How can a binder cover exposed aromatic and aliphatic side chains while also accommodating the charges around them? That is the problem posed by this largely helical site on a superfamily II DNA and RNA helicase from Vibrio caribbeanicus, where a tyrosine, a phenylalanine and a leucine lie among lysines, glutamates and an arginine.

The target sequence is: MERNFFGQTTTPSSNILVPSLTGFVFDNHVLRHLADKSRQKQWILFTAECQRPCTEQLEYFQIHCDKIIQIKASQTKNEFEVASQAILSGNASTVVASENLTKYERGSLKRLGRKIGCEVFFISARKNTIH

The binder is a nanobody (VHH), which starts as: QVQLAESGGGLVQPGGSLRLSCSASGGISEDDIVGWYRQAPGKQRELVASIEPAPSGETNYADSVKGRFTISRDNVEKRVYLEMNNLKPEDTAVYYCNAVREAGLYWGQGTQVTVSS

Predicted structure:
Amino acid sequence: MERNFFGQTTTPSSNILVPSLTGFVFDNHVLRHLADKSRQKQWILFTAECQRPCTEQLEYFQIHCDKIIQIKASQTKNEFEVASQAILSGNASTVVASENLTKYERGSLKRLGRKIGCEVFFISARKNTIH
Amino acid sequence: QVQLAESGGGLVQPGGSLRLSCSASGGISEDDIVGWYRQAPGKQRELVASIEPAPSGETNYADSVKGRFTISRDNVEKRVYLEMNNLKPEDTAVYYCNAVREAGLYWGQGTQVTVSS
């Protein structure tokens, strides 16, 4: 797994989550949830807008990164559409989306997730870091 | 499967008004979370207005339409409306209704609104 200082993904599968050096934005309860779910069959899906957990958090909580996919940004679908499609796919135990979503959108996704059996979290968006 | 349908779009001059309507098979329930989105050519869909389910019925608007657009719910006709006043050329878009109900999230096919002289 290859990282650079700017959090760029360099794996053969561009969808697999790569650790970020800027990832201290996650609450412990979210990280524990990710750890638990990363040992199950279903995927953990992140929208492209989300920050990634840092290496220390992934190691400390023993999170299986190969169960986590960061969905590529879409030219035609906004984050709300991408997140809702991810929940509805039935392939994810967890969807993580950004706080850039409106209050309406976050409420809609939470309600949808509760009915599908998919846990939904909202975290800080990826920050502009140098380069 | 629930299908949403939008109506009320059309061609209107700047400063004009339109009223969009959203319906569903079996009617839109007061328990549904409903939003209106729009999509201009070459852009992503954006939320324009939303209305929370009963009992709060809280409404929210994008800054670009605040004061000009009003979302409302009619529980007798089981529809949601978007009243659009003082329309501007930048309001030109396909307008979509979105609803969350039970284990589903639904979009309509969209209705074209064109603001042009």

Residues are numbered sequentially along each chain, not by an antibody scheme, and CDR1 to CDR3 are the binder's variable loops. All structures and binding outcomes here are computed predictions, and none has been measured. Each trial alters the current lead, at first the starting design, and is compared with it.

What happens when G104Y puts an aromatic ring into the binder's CDR3? Predicted binding is weaker, and the change is dropped. Binder G104 only grazes target L112. The tyrosine variant has no reliably modelled pose, so there are no new contacts to explain the loss.

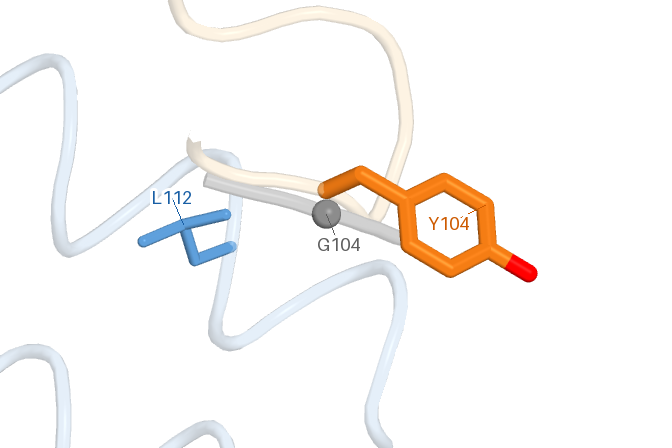
G104Y beside target L112, with the old side chain in gray, the new one in orange and target residues in blue. Dashes in these pictures mark polar contacts in a single prediction; the description keeps to bonds found in a majority of the models.

How does the binder fare with E52R in CDR2 and N98Q in CDR3? The calculation strongly disfavors the pair. In the current lead, binder E52 lightly touches target K103, and binder N98 hydrogen-bonds to target Y104. The variant cannot be placed with confidence. Arginine might repel the lysine, or the longer glutamine might misplace its amide, but the effects cannot be separated.

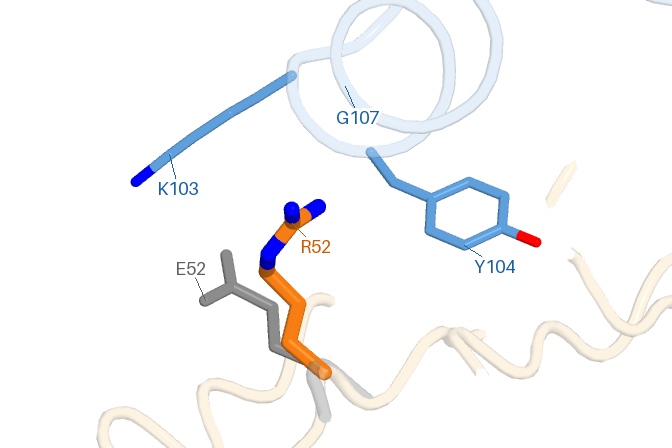
E52R with target K103, Y104 and G107, the variant laid onto the earlier design's pose.

What about E52D alone, which keeps the negative charge? Predicted binding is much weaker. Aspartate is just one methylene shorter than glutamate, yet no dependable pose emerges. The marginal contact between binder E52 and target K103 does not account for so large a loss.

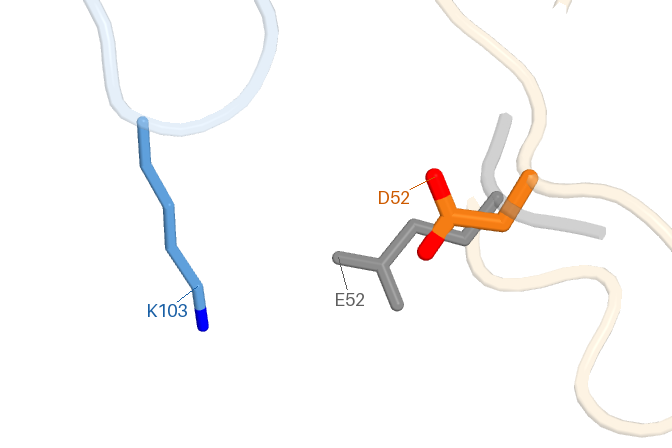
E52D beside target K103.

What does N98V, an exchange of amide for hydrocarbon in CDR3, do? It is strongly favored by the calculation, and the variant becomes the current lead. The asparagine's hydrogen bond to target Y104 is gone, and valine only brushes that residue. The contacts do not explain the gain, though valine may cost less to remove from water in this setting.

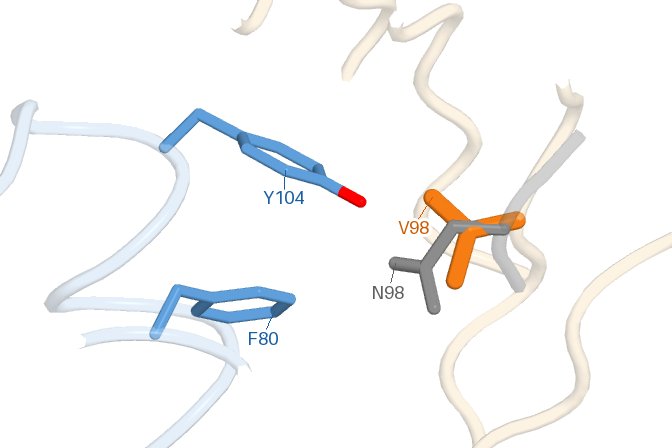
N98V with target F80 and Y104.

How does I33Y in CDR1 compare? Predicted binding is far weaker. Binder I33 rests against target Y104 and R111, while the tyrosine variant has no trustworthy pose. One plausible reading is that the space beside those two large target residues cannot take another ring.

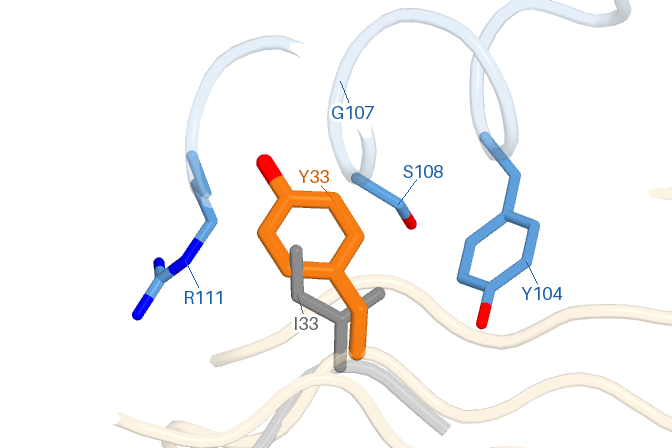
I33Y with target Y104, G107, S108 and R111.

What follows from combining P53A in CDR2 with G104S in CDR3? The pair is heavily disfavored by the calculation. Binder P53 and G104 make only glancing contact with target R111 and L112, respectively, and the variant's placement is uncertain. Proline restricts the backbone and glycine frees it, so either replacement could alter the shape of a loop.

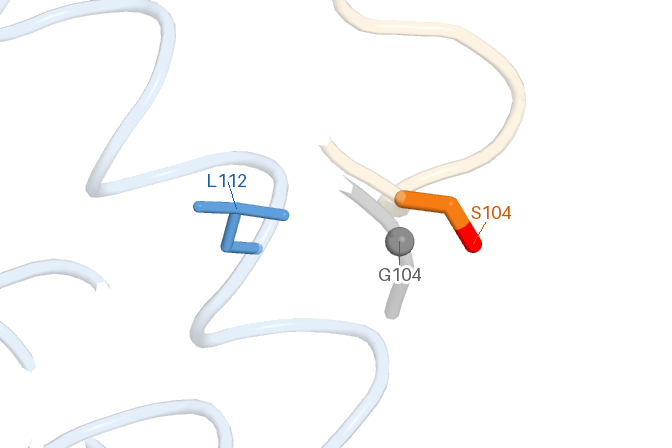
G104S beside target L112.

And I33D in CDR1 together with L105V in CDR3? Predicted binding is weaker. Binder D33 still lies against target Y104, packs against and hydrogen-bonds to target S108, and replaces packing on target R111 with a salt bridge. The shorter binder V105 leaves target F80 and L112 for L88.

Other contacts appear, including a backbone hydrogen bond from binder V34 to target Y104, but binder Y37 stops packing against target F80 and Y104. The new polar bonds may not repay the lost hydrophobic contact, although neither change can be blamed alone.

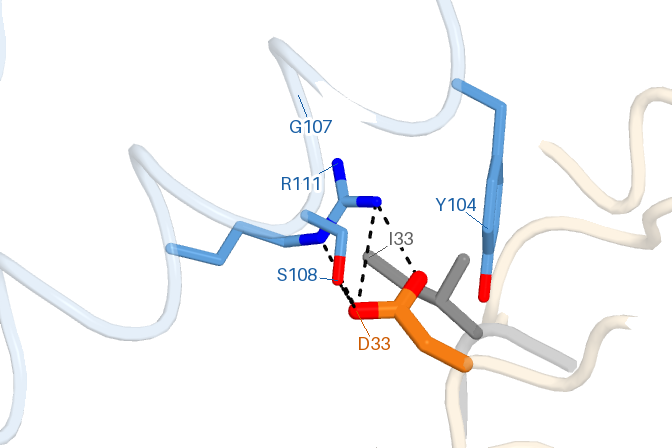
I33D with target Y104, G107, S108 and R111.

What is the effect of adding one carbon to CDR3 through V100L? The calculation disfavors it by a wide margin. Binder V100 sits against target S108, and no reliable pose is found with leucine. Valine may fit close to the helix, where a longer side chain would crowd it.

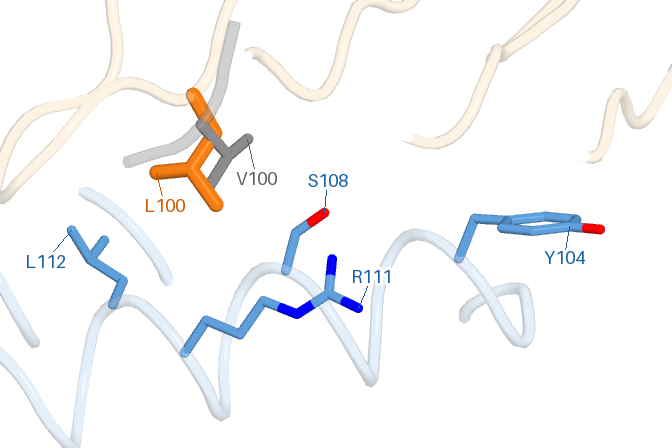
V100L with target Y104, S108, R111 and L112.

How does a positive charge in CDR3, from G104R, fare? Predicted binding is much weaker. The glycine's faint contact with target L112 gives way to a complex that cannot be modelled confidently. Taken with the tyrosine and serine variants, this suggests that the loop depends on glycine's small size or backbone freedom.

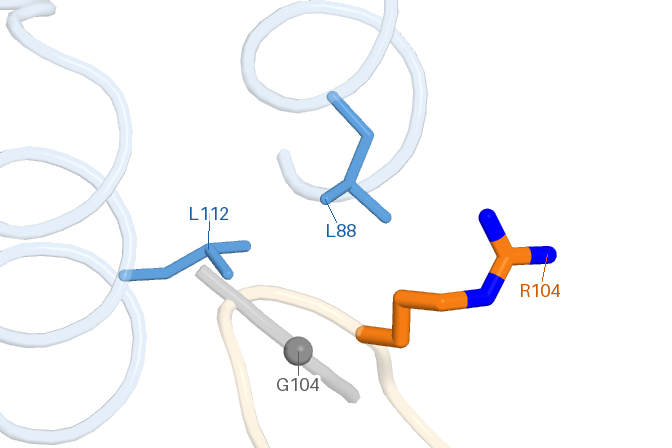
G104R with target L88 and L112.

What comes of I33A in CDR1 with G57N in CDR2? Predicted binding is stronger, and both changes join N98V in the current lead. Binder A33 keeps the contact with target Y104 but gives up target R111, while binder position 57 has no steady target contact before or after.

Binder V98 now packs against target Y104 and forms a backbone hydrogen bond with it, and binder V100 reaches target L112. In exchange, binder D31 loses its backbone hydrogen bond to target R111, and binder Y37 its packing against target Y104. The smaller alanine may let CDR3 settle closer, but a contribution from G57N cannot be excluded.

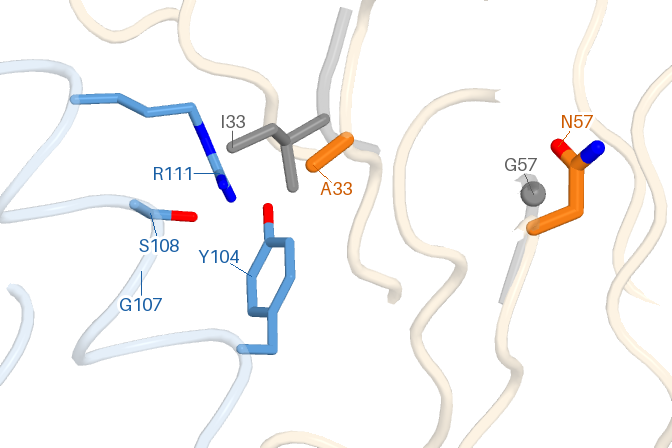
I33A and G57N, with target Y104, G107, S108 and R111.

What if CDR3 takes on two rings, through V98Y and G104H? This combination is strongly disfavored by the calculation. Binder V98 lies directly against target Y104, and binder G104 skims target L88 and L112. With no credible pose for the variant, crowding at position 98 and the loss of glycine both remain possible causes.

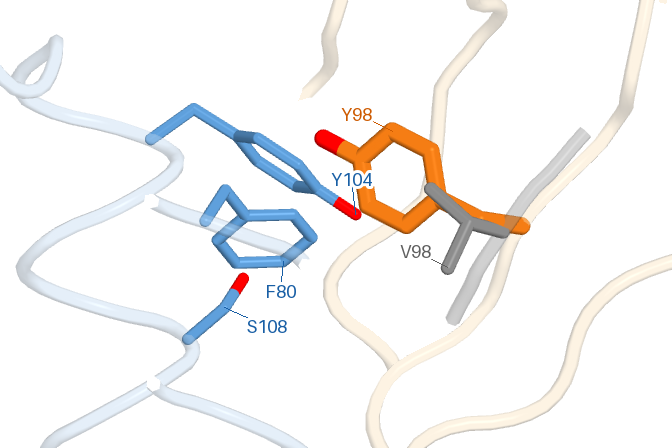
V98Y with target F80, Y104 and S108, the variant laid onto the earlier design's pose.

What happens when V98N restores the original asparagine? The calculation favors it, so the current lead now carries only I33A and G57N. Binder N98 keeps the backbone hydrogen bond to target Y104, adds a side-chain hydrogen bond to it and packs against target F80. Binder Y37 also regains its packing against target Y104.

Valine is preferred in the earlier background and asparagine in this one. The changes at 33 and 57 may position the amide better, which illustrates how a residue's predicted value can depend on the rest of the binder.

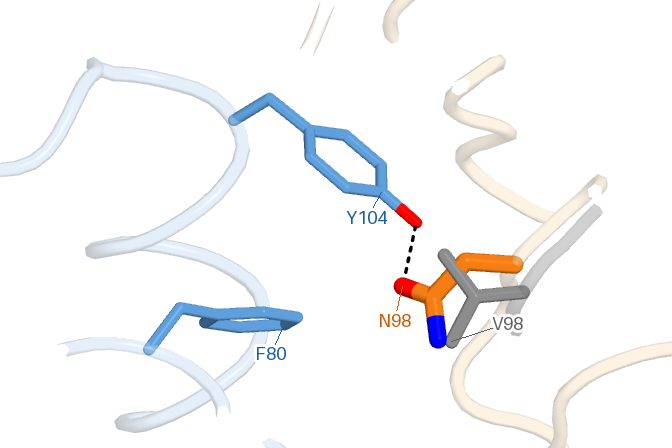
V98N with target F80 and Y104.

How do N98S and E102R, both in CDR3, perform together? Predicted binding is far weaker. Binder S98 hardly reaches target Y104 and lacks the asparagine's hydrogen bonds and its contact with target F80. Binder Y37 loses packing against target Y104 and E105, as does binder L105 against target L112. Binder position 102 only grazes target K115 with either charge. Serine may be too short, though repulsion between arginine and lysine could also contribute.

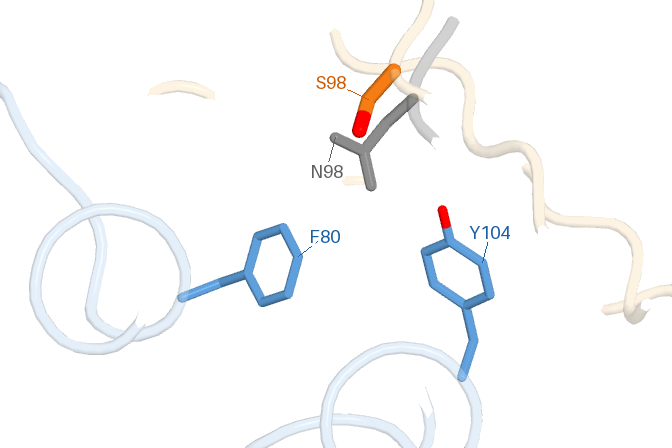
N98S with target F80 and Y104.

What is the result of A99G with L105F in CDR3? The pair is disfavored by the calculation. Binder F105 retains the leucine's contacts with target F80 and L112 and adds S84, while binder position 99 stays in marginal contact with target Y104. These contacts do not explain the decline. Glycine may loosen the loop, or the rigid ring may fit less comfortably.

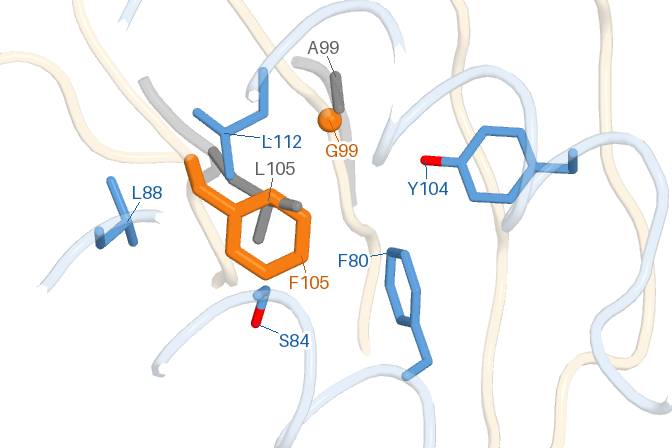
L105F and A99G, with target F80, S84, L88, Y104 and L112.

What does A33D do in CDR1 as a single change? Predicted binding is much weaker. Where alanine simply packs against target Y104, aspartate adds a backbone hydrogen bond to it, contact with target S108 and a salt bridge to target R111. Binder E52 also pairs with that arginine.

However, the pose shifts. A backbone hydrogen bond to target Y104 passes from binder G35 to V34, and binder Y37 comes away from target F80 and Y104. As in the earlier trial with aspartate here, added salt bridging seems a poor trade for aromatic packing.

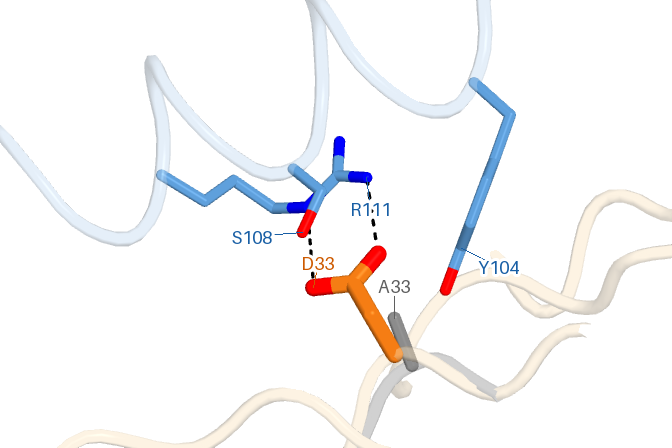
A33D with target Y104, S108 and R111, the old binder laid onto the new pose.

How does CDR3 respond to the small polar side chain of L105S? The calculation disfavors it. Binder L105 packs against target F80 and L112, whereas serine merely skirts them and nearby S84 and L88. Binder N98 also loses target F80. New contacts elsewhere, including a salt bridge from binder E52 to target R111, apparently fail to make up for uncovering this hydrophobic patch.

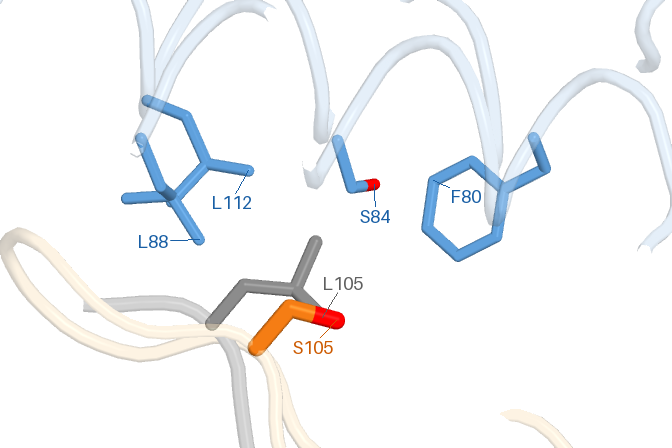
L105S with target F80, S84, L88 and L112.

What about S50I, which puts a branched hydrocarbon into CDR2? Predicted binding is far weaker. Binder S50 sits against target Y104, and the isoleucine variant yields no convincing pose. There may be room for only a small side chain beside that ring.

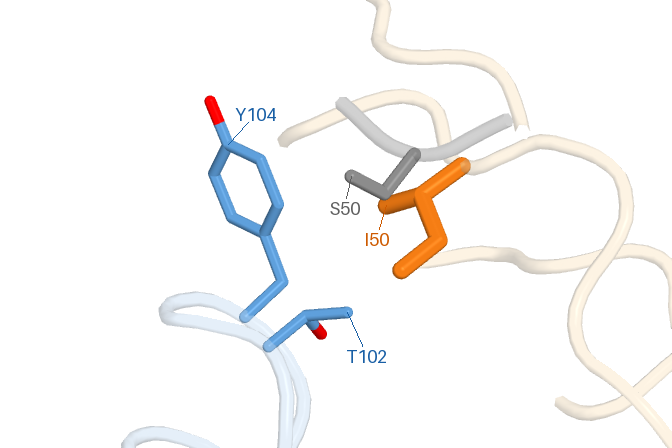
S50I with target T102 and Y104.

How do A33L in CDR1 and E102D in CDR3 fare? They are strongly disfavored by the calculation. Binder L33 touches target S108 and R111 as well as Y104, and binder D102, like the glutamate, scarcely meets target K115. Binder A103 gains contact with that lysine, but binder N98 loses target F80. Bulk at position 33 may disturb the seating of CDR3, although this trial does not isolate it.

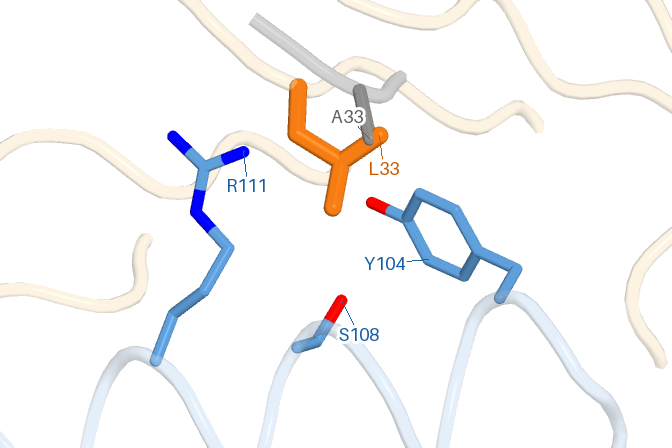
A33L with target Y104, S108 and R111.

The best design overall is the one produced by V98N, which differs from the start only by I33A and G57N. Its predicted binding is much stronger than that of the starting design, and its interface is modelled with confidence.

Its sequence is: QVQLAESGGGLVQPGGSLRLSCSASGGISEDDAVGWYRQAPGKQRELVASIEPAPSNETNYADSVKGRFTISRDNVEKRVYLEMNNLKPEDTAVYYCNAVREAGLYWGQGTQVTVSS

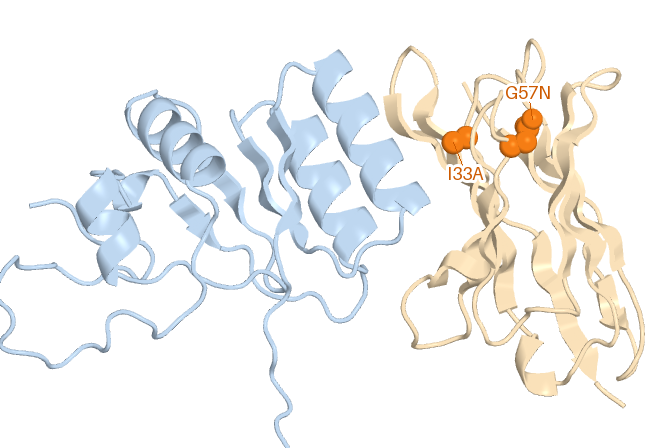
The whole final complex, with the target in pale blue, the binder in pale orange and the side chains changed by I33A and G57N as orange spheres.

For this target, the predictions favor a binder that fits closely around target Y104 and F80. Binder A33, Y37, L47, S50 and N98 surround the tyrosine, with hydrogen bonds from N98 and the G35 backbone. Binder Y37, N98, L105 and W107 cover the phenylalanine, and binder V100 and L105 meet target L112. Polar contacts complete the interface, although no trial changes the residues that make them. Binder R45 and E58 form salt bridges with target E81 and K103, respectively, binder Y37 hydrogen-bonds to target E105, and binder Q44 to the target backbone at S74 and K77.

On the binder, the calculation prefers alanine at 33 (favored together with asparagine at 57), a small serine at 50, a compact valine at 100, glycine at 104, an aliphatic leucine at 105 and glutamate at 52. Position 98 suits a modestly sized side chain, with asparagine preferred to valine once A33 and N57 are present. The predictions argue against adding bulk around target Y104, replacing the binder's glycine at 104, and gaining salt bridges to target R111 at the expense of packing against the two aromatic rings.